# Designing a minibinder for a cyclophilin-like domain

The target is a cyclophilin-like domain-containing protein from Pseudomonadota.

Target sequence: MGQAIVIRFEGRAIAAALDDTPDARAFAALLPLTLTLEDYAATEKIADLPSKLPARDAATGHTPSVGDIAYYAPWGNLAIFHKPFRHSPGLVKLGRLTEEGDVARLAKPGSVRVEIAKAP

Starting binder sequence: QSEEDRKKIAEMEAALEEIKERKEELEAQGASEEALLEFLAEQFDLLEQRFKSLPGYNEVRYKYGRDI

Modelled complex:
């Protein structure tokens, strides 16, 4: 079972679940984090992580679905997708948002400061 | 200070264009996906060391895109 996490912003709490993978566990080990998420490509919110993840399988790549949480190895950033994106070498899926409506809350244009923590 | 920042922004943009061109050359030469990602990670680390403190650093990165 992967780690349950919470993303807090604007007085809201958004539930997510990490995959049971080495990179997802490495990401969980960085929590709690405070990040400023910024818009990228009209498909995602991103922020650099303070440490690189191992990303040994990054060359396999990932095709993001709405709600996916991923890591882009060459830049070292977390990405949360609010639209689908093309298959991308260098992307590693870490997990996803678990509540159907929460993606829209995060998708609002503009930078947003978030706290990401392990779920209680 | 603002003129200095504009010069550094132009230097960063030139560096990104060179990375893009070299990546395209490596692709044309048949470099593996692992080699391309290793090249990009190394080049982006060098770029960060040189330009991270520049106002507009992320704006320039996002304009060029992560999959150049």
């Amino acid at each position: 079972m992967g780690q349950a996490i919470v993303i807090r912003f604007e007085g809201r709490a958004i539930a997510a679940a990490l995959d049971d993978t080495p990179d997802a566990r490495a990401f969980a080990a960085l929590l709690p984090l405070t990040l400023t998420l910024e818009d990228y490509a009209a498909t995602e919110k991103i922020a650099d992580l303070p440490s690189k993840l191992p990303a040994r399988d990054a060359a396999t790549g990932h095709t993001p679905s709405v709600g996916d949480i991923a890591y882009y190895a060459p830049w070292g950033n977390l990405a949360i997708f609010h639209k689908p994106f093309r298959h991308s070498p260098g992307l590693v899926k870490l997990g996803r948002l678990t509540e159907e409506g929460d993606v829209a809350r995060l998708a609002k244009p503009g930078s947003v400061r978030v706290e990401i923590a392990k779920a209680p | 200070q603002s003129e200095e920042d504009r010069k550094k922004i132009a230097e960063m943009e030139a560096a990104l264009e060179e990375i893009k061109e070299r990546k395209e050359e490596l692709e044309a030469q048949g470099a593996s996906e692992e080699a391309l990602l290793e090249f990009l990670a190394e080049q982006f680390d060098l770029l960060e060391q040189r330009f991270k403190s520049l106002p507009g650093y992320n704006e320039v990165r996002y304009k060029y895109g992560r999959d150049i």

Every structure and outcome here comes from a predictive model, and no binding has been measured.

## 1. What does Ala41→Leu do in the binder's second helix?

Computed binding goes down sharply. Alanine only grazes the target's Pro74, while leucine rests against both Ala73 and Pro74. Elsewhere, the binder loses its Asp45 salt bridge to the target's Lys52 and its Tyr62 hydrogen bond to the target's Glu38. The extra bulk may shift the helix. The starting design remains the current lead.

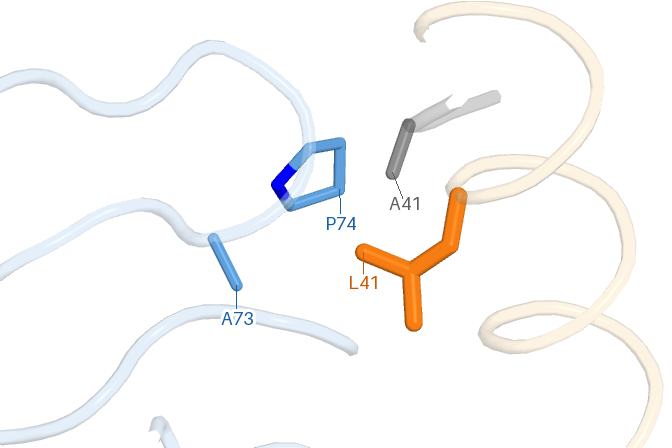
Ala41→Leu beside the target's Ala73 and Pro74, with the old side chain gray, the new one orange and target residues blue. These views use one predicted model apiece and draw its polar contacts as dashes; some don't hold up in repeat predictions, and the text doesn't count them.

## 2. How does Gly65→Trp fare in the binder's closing loop?

It sends computed binding down. Glycine makes only faint contact with the target's Tyr40 and Trp75. Tryptophan packs against both, along with Ile46 and Asn77, and its backbone hydrogen-bonds to Trp75. However, the binder's Tyr62 loses the target's Glu38, Tyr40 and Trp75, so the new ring seems to gain its place at a neighbor's expense. Glycine stays.

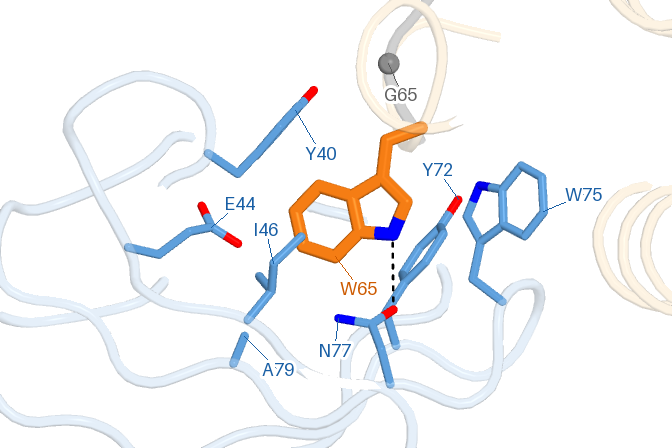
Gly65→Trp among target residues including Tyr40, Ile46, Trp75 and Asn77.

## 3. What happens with Leu37→His in the second helix?

Computed binding goes down steeply. Leucine lies against a largely nonpolar patch formed by the target's Ala58, Ala59, Pro74, Pro89 and Gly90. The histidine variant yields no reliable bound arrangement, so its contacts cannot be read. A polar ring plausibly suits this patch poorly, and the replacement is dropped.

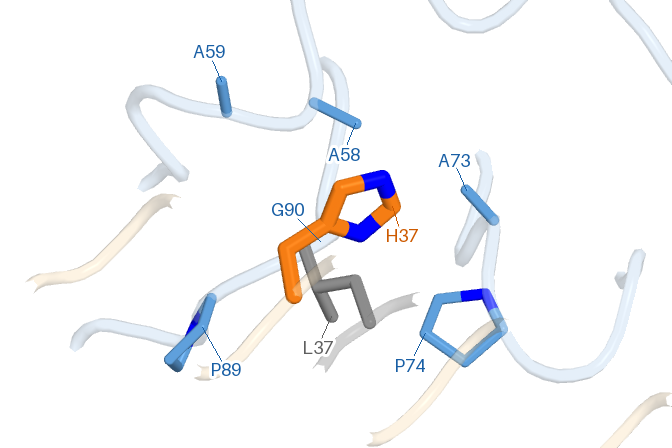
Leu37→His with the target's Ala58, Ala59, Pro74, Pro89 and Gly90.

## 4. What is the effect of Glu33→Ser, a turn earlier in that helix?

The effect is a large drop in computed binding. Glutamate packs against the target's Pro89, whereas the short serine merely brushes Ala59. The binder's Tyr62 also loses several partners at the far end of the interface. Reaching Pro89 may help hold the whole binder in position, and the current lead keeps glutamate.

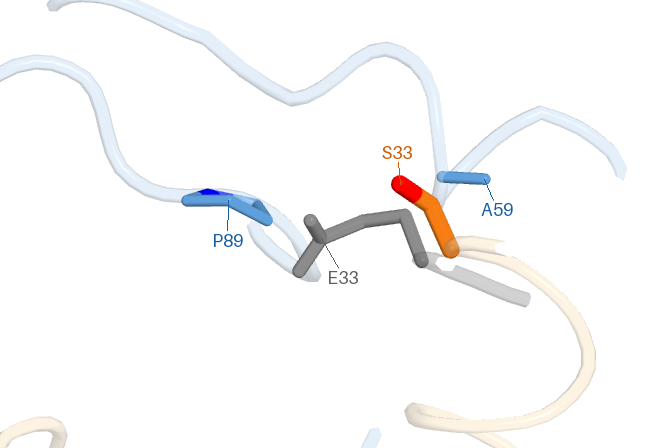
Glu33→Ser near the target's Ala59 and Pro89.

## 5. How does the closing loop respond to Arg66→Val?

Computed binding goes far down. Arginine forms a salt bridge with the target's Glu44, lies against Tyr40, Tyr72 and Trp75, and makes backbone hydrogen bonds to both tyrosines. Valine keeps the Tyr40 contacts and adds Ala41, but loses the rest. This aromatic site with a nearby acid appears to suit a long, positively charged side chain, so arginine stays.

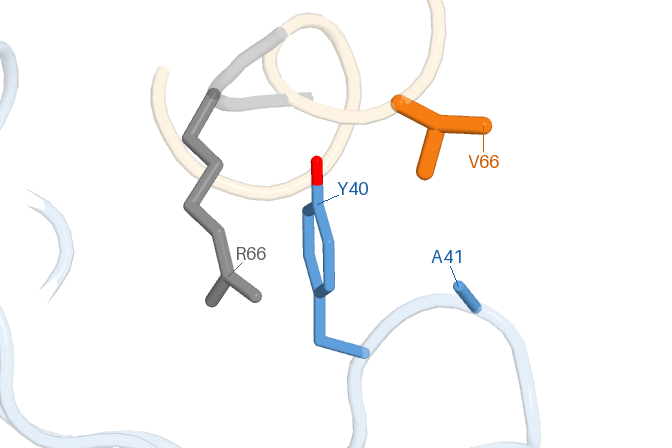
Arg66→Val by the target's Tyr40 and Ala41, with the old binder laid onto the new pose.

## 6. What comes of Glu34→Gln in the second helix?

Computed binding holds about steady. Glutamate just skims the target's Ala59, and glutamine skims Ala59 and Arg56. With so little contact, the negative charge seems to contribute little. The current lead is unchanged.

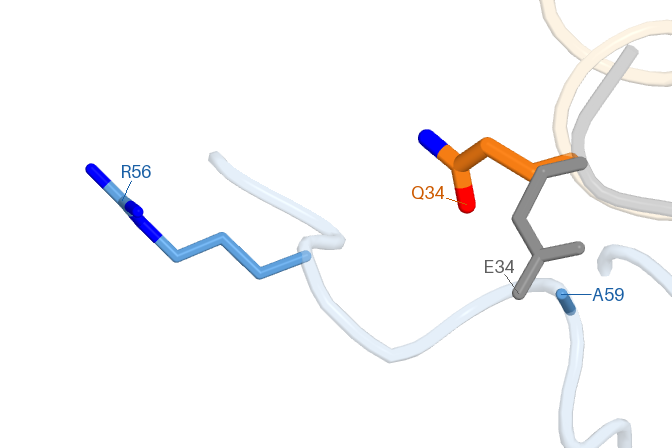
Glu34→Gln near the target's Arg56 and Ala59.

## 7. What does Leu37→Val do?

It takes computed binding down by a wide margin. Valine still meets the target's Pro89 and Gly90 but no longer reaches Ala58, Ala59 or Pro74, and the binder's Tyr62 loses contacts too. Although nonpolar, valine is probably too short to span the patch. Leucine is retained.

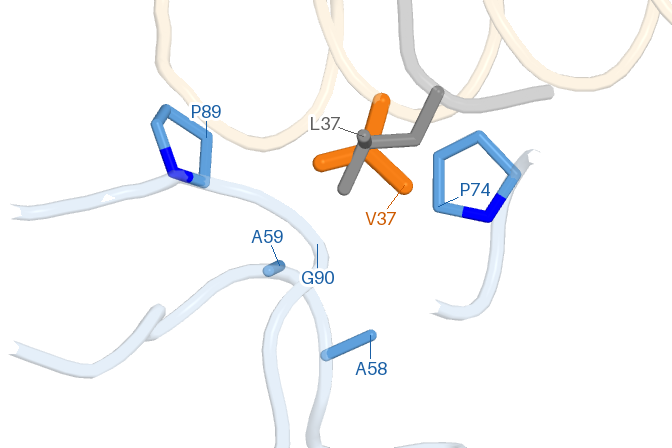
Leu37→Val with the target's Ala58, Ala59, Pro74, Pro89 and Gly90.

## 8. How does Glu33→Lys fare?

Computed binding goes down heavily. Like serine, lysine leaves the target's Pro89 and only glances off Ala59. The binder's Leu37 loses Pro89 as well. Length alone is evidently not enough, and since neutral serine also fares badly, charge reversal need not be the cause. The variant is set aside.

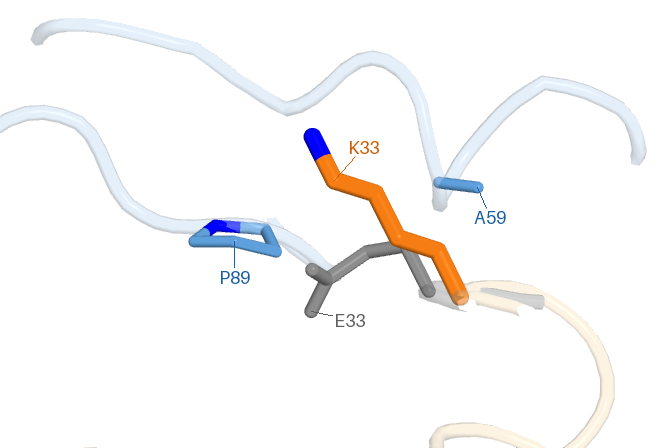
Glu33→Lys near the target's Ala59 and Pro89.

## 9. What happens with Glu33→Ile?

Computed binding goes down, though less than with serine or lysine. Isoleucine packs properly against the target's Ala59, but neither it nor the binder's Leu37 now meets Pro89. The new nonpolar contact may partly offset that loss. Glutamate stays.

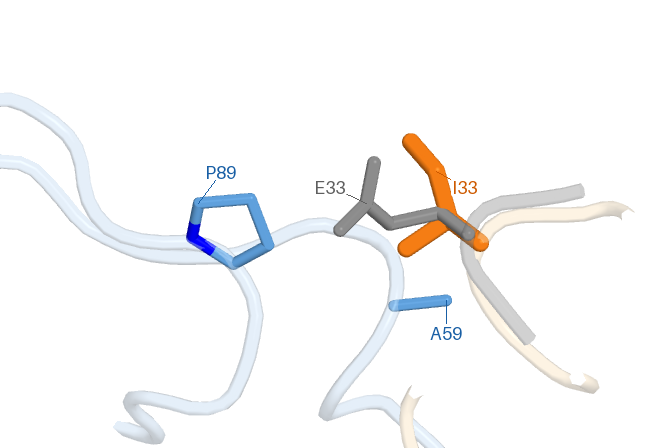
Glu33→Ile with the target's Ala59 and Pro89.

## 10. What is the effect of Glu34→Asp?

There is no real change in computed binding. The shorter acid grazes the target's Ala59 just as glutamate does. The binder's Leu37 slips off the target's Pro89 at no evident cost, so that contact alone seems dispensable. The starting design is still the current lead.

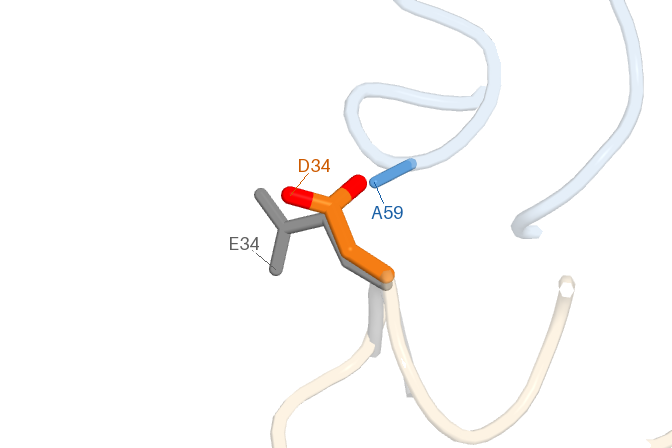
Glu34→Asp beside the target's Ala59.

## 11. What comes of Leu37→Phe?

Down goes computed binding, and by a lot. Phenylalanine covers much of the same target patch, trading Pro89 for Ala73. The binder loses its links to the target's Lys52 and Glu38, and its Lys23 comes close to the target's Arg86, which is also positive. The large ring may force a less favorable seating, and it is not kept.

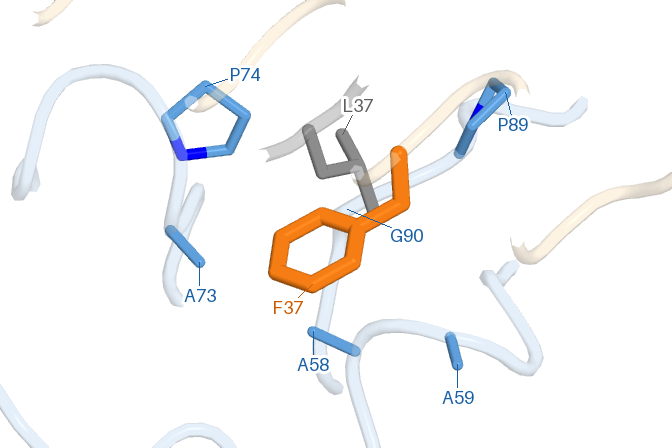
Leu37→Phe among the target's Ala58, Ala59, Ala73, Pro74, Pro89 and Gly90.

## 12. What does Phe44→Val do farther along the second helix?

Computed binding goes down substantially. Phenylalanine spans the target's Pro74 and Trp75, while valine reaches only Trp75. Other binder residues move onto that tryptophan, and the binder's Tyr62 comes off it. The broad ring probably helps organize the packing here, so it stays.

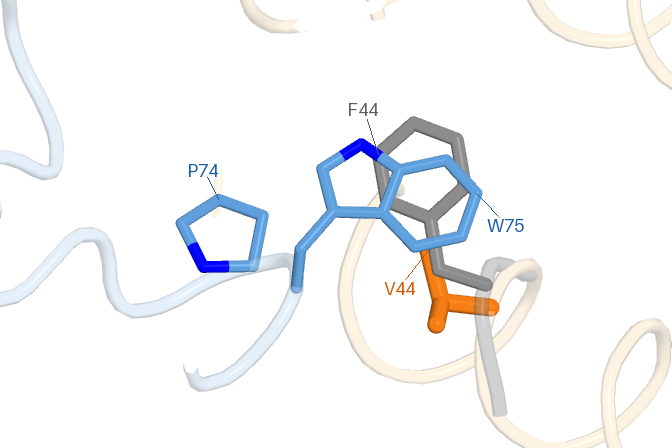
Phe44→Val with the target's Pro74 and Trp75.

## 13. How does Asp67→Pro fare near the binder's C-terminus?

Computed binding goes up. Aspartate's salt bridge with the target's Arg86 gives way to proline packing against Tyr72. The binder also gains hydrogen bonds from its Ile68 backbone to the target's Tyr72 and from its Asn58 to the target's Glu38. Proline restricts the backbone and may hold the tail in a useful shape.

There are apparent costs. The binder's Leu37, Phe44 and Asp45 lose their respective interactions with the target's Pro89, Pro74 and Lys52, and the binder's Glu48 approaches the target's similarly charged Asp48. Even so, this variant becomes the current lead, and Pro67 is carried forward.

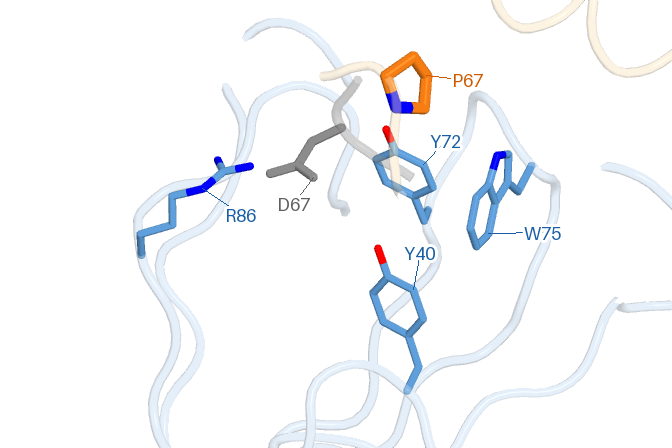
Asp67→Pro with the target's Tyr40, Tyr72, Trp75 and Arg86.

## 14. What happens with Leu37→Met?

Against the new lead, computed binding goes down sharply. Methionine keeps the target's Ala59 and Gly90 and picks up Pro89, but gives up Ala58 and Pro74. Its flexible, unbranched chain may fill the patch less snugly than leucine. The replacement is not adopted.

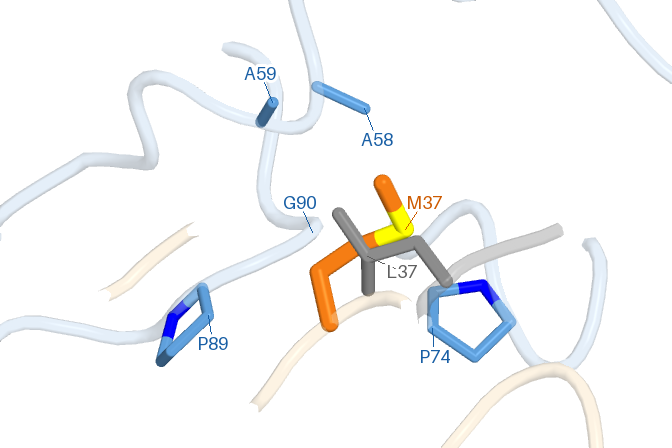
Leu37→Met with the target's Ala58, Ala59, Pro74, Pro89 and Gly90.

## 15. How does the loop respond to Gly65→Ile?

The result is a steep fall in computed binding. Isoleucine presses on the target's Trp75, which glycine hardly meets. Meanwhile the binder's Tyr62 loses Trp75, and both it and the binder's Asn58 lose their hydrogen bonds to the target's Glu38. Taken with the tryptophan variant, this suggests the loop needs glycine's small size or backbone freedom. Glycine is kept.

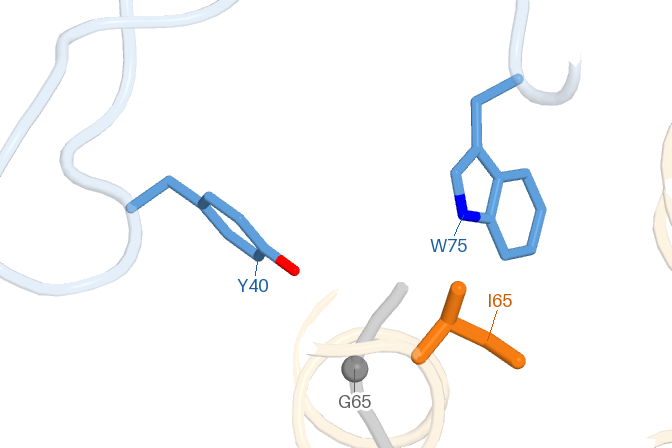
Gly65→Ile beside the target's Tyr40 and Trp75.

## 16. What does Arg61→Ala do in the binder's third helix?

Computed binding goes a long way down. Arginine pairs with the target's Asp48 and lies against Trp75. Alanine has neither the charge nor the reach for these roles, and the variant has no dependable predicted pose. Arginine probably acts as an anchor, and it stays.

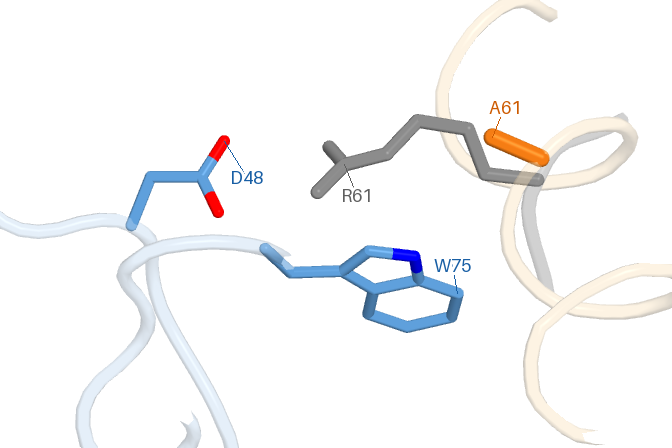
Arg61→Ala near the target's Asp48 and Trp75, with the variant laid onto the earlier design's pose.

## 17. What is the effect of Leu37→Ile?

This replacement sends computed binding up. Isoleucine keeps leucine's contacts with the target's Ala58, Ala59, Pro74 and Gly90 and recovers Pro89. The two side chains are the same size but branch at different points, so shape is the likely explanation. Pro89 contact cannot be the whole story, since valine and methionine make it too. This variant, with Ile37 and Pro67, becomes the current lead.

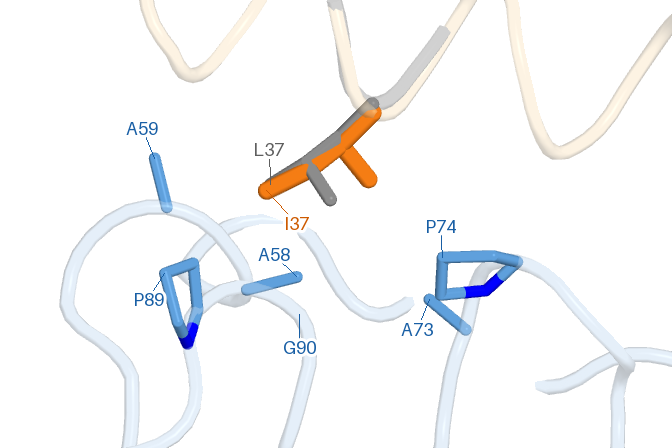
Leu37→Ile among the target's Ala58, Ala59, Pro74, Pro89 and Gly90.

## 18. How does Arg61→Lys fare?

Computed binding goes down greatly. Lysine preserves both the salt bridge to the target's Asp48 and the packing on Trp75. The binder's Ile37 and Asp45 lose touch with the target's Pro89 and Lys52, respectively, but the contacts do not readily explain so large a drop. Arginine's flat, charged end may suit the acid and the ring better. It is retained.

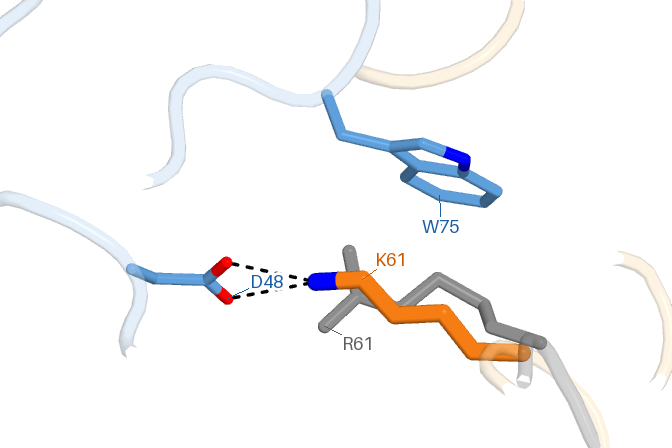
Arg61→Lys with the target's Asp48 and Trp75.

## 19. What comes of Glu33→Met?

Computed binding stays roughly level. Methionine keeps the contact with the target's Pro89 and adds Ala59, with a few small packing changes elsewhere. It is the only replacement tried here that meets Pro89 and the only one without a penalty, suggesting that this contact matters more than the acid. With no gain, the current lead keeps glutamate.

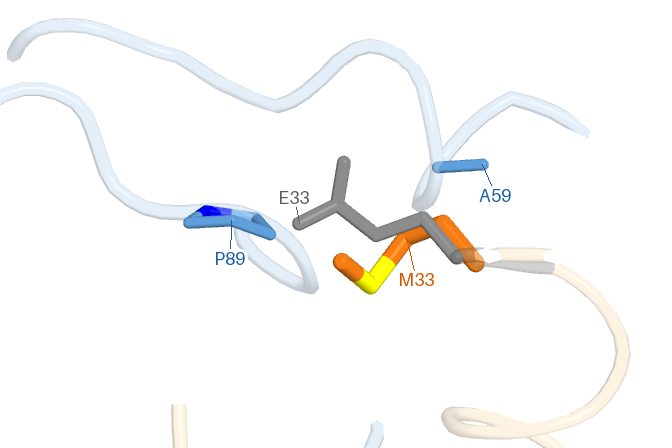
Glu33→Met with the target's Ala59 and Pro89.

## What does this target want from a binder?

The best design overall carries Asp67→Pro and Leu37→Ile. Its computed binding is above that of the starting design, and its interface is predicted with confidence.

Final binder sequence: QSEEDRKKIAEMEAALEEIKERKEELEAQGASEEALIEFLAEQFDLLEQRFKSLPGYNEVRYKYGRPI

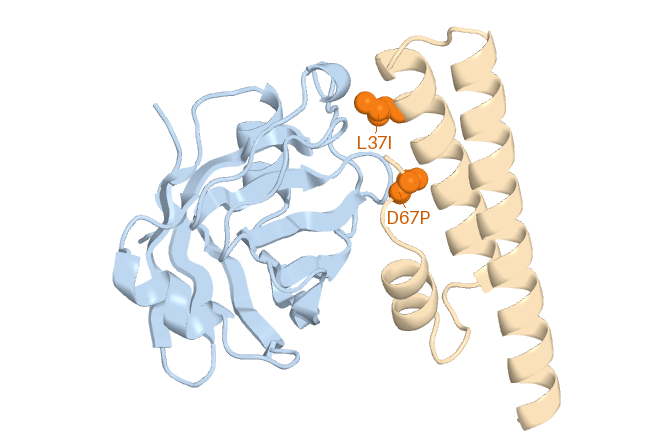
The whole final complex, with the target pale blue, the binder pale orange and the side chains that differ from the start as orange spheres.

Along the binder's second helix, the predictions favor a close nonpolar fit. Position 37 does best with isoleucine, spanning the target's Ala58, Ala59, Pro74, Pro89 and Gly90. Leucine comes next, while smaller, aromatic, polar or unbranched alternatives fare much worse. Position 33 favors a side chain that rests on the target's Pro89, either glutamate or methionine. Position 44 prefers phenylalanine to valine beside the target's Trp75, and position 34 tolerates conservative changes.

In the third helix and tail, the predictions favor arginine at 61 and 66, each combining a salt bridge (to the target's Asp48 and Glu44, respectively) with packing on aromatic rings. Proline at 67, against the target's Tyr72, is preferred to aspartate. The binder's Tyr62 is never replaced, but many weaker variants disturb its contacts with the target's Glu38, Tyr40 and Trp75, so these look worth protecting.

The predictions argue against adding bulk at the binder's Ala41 or Gly65, where new local contacts come with losses elsewhere, and against treating lysine as a stand-in for the binder's Arg61.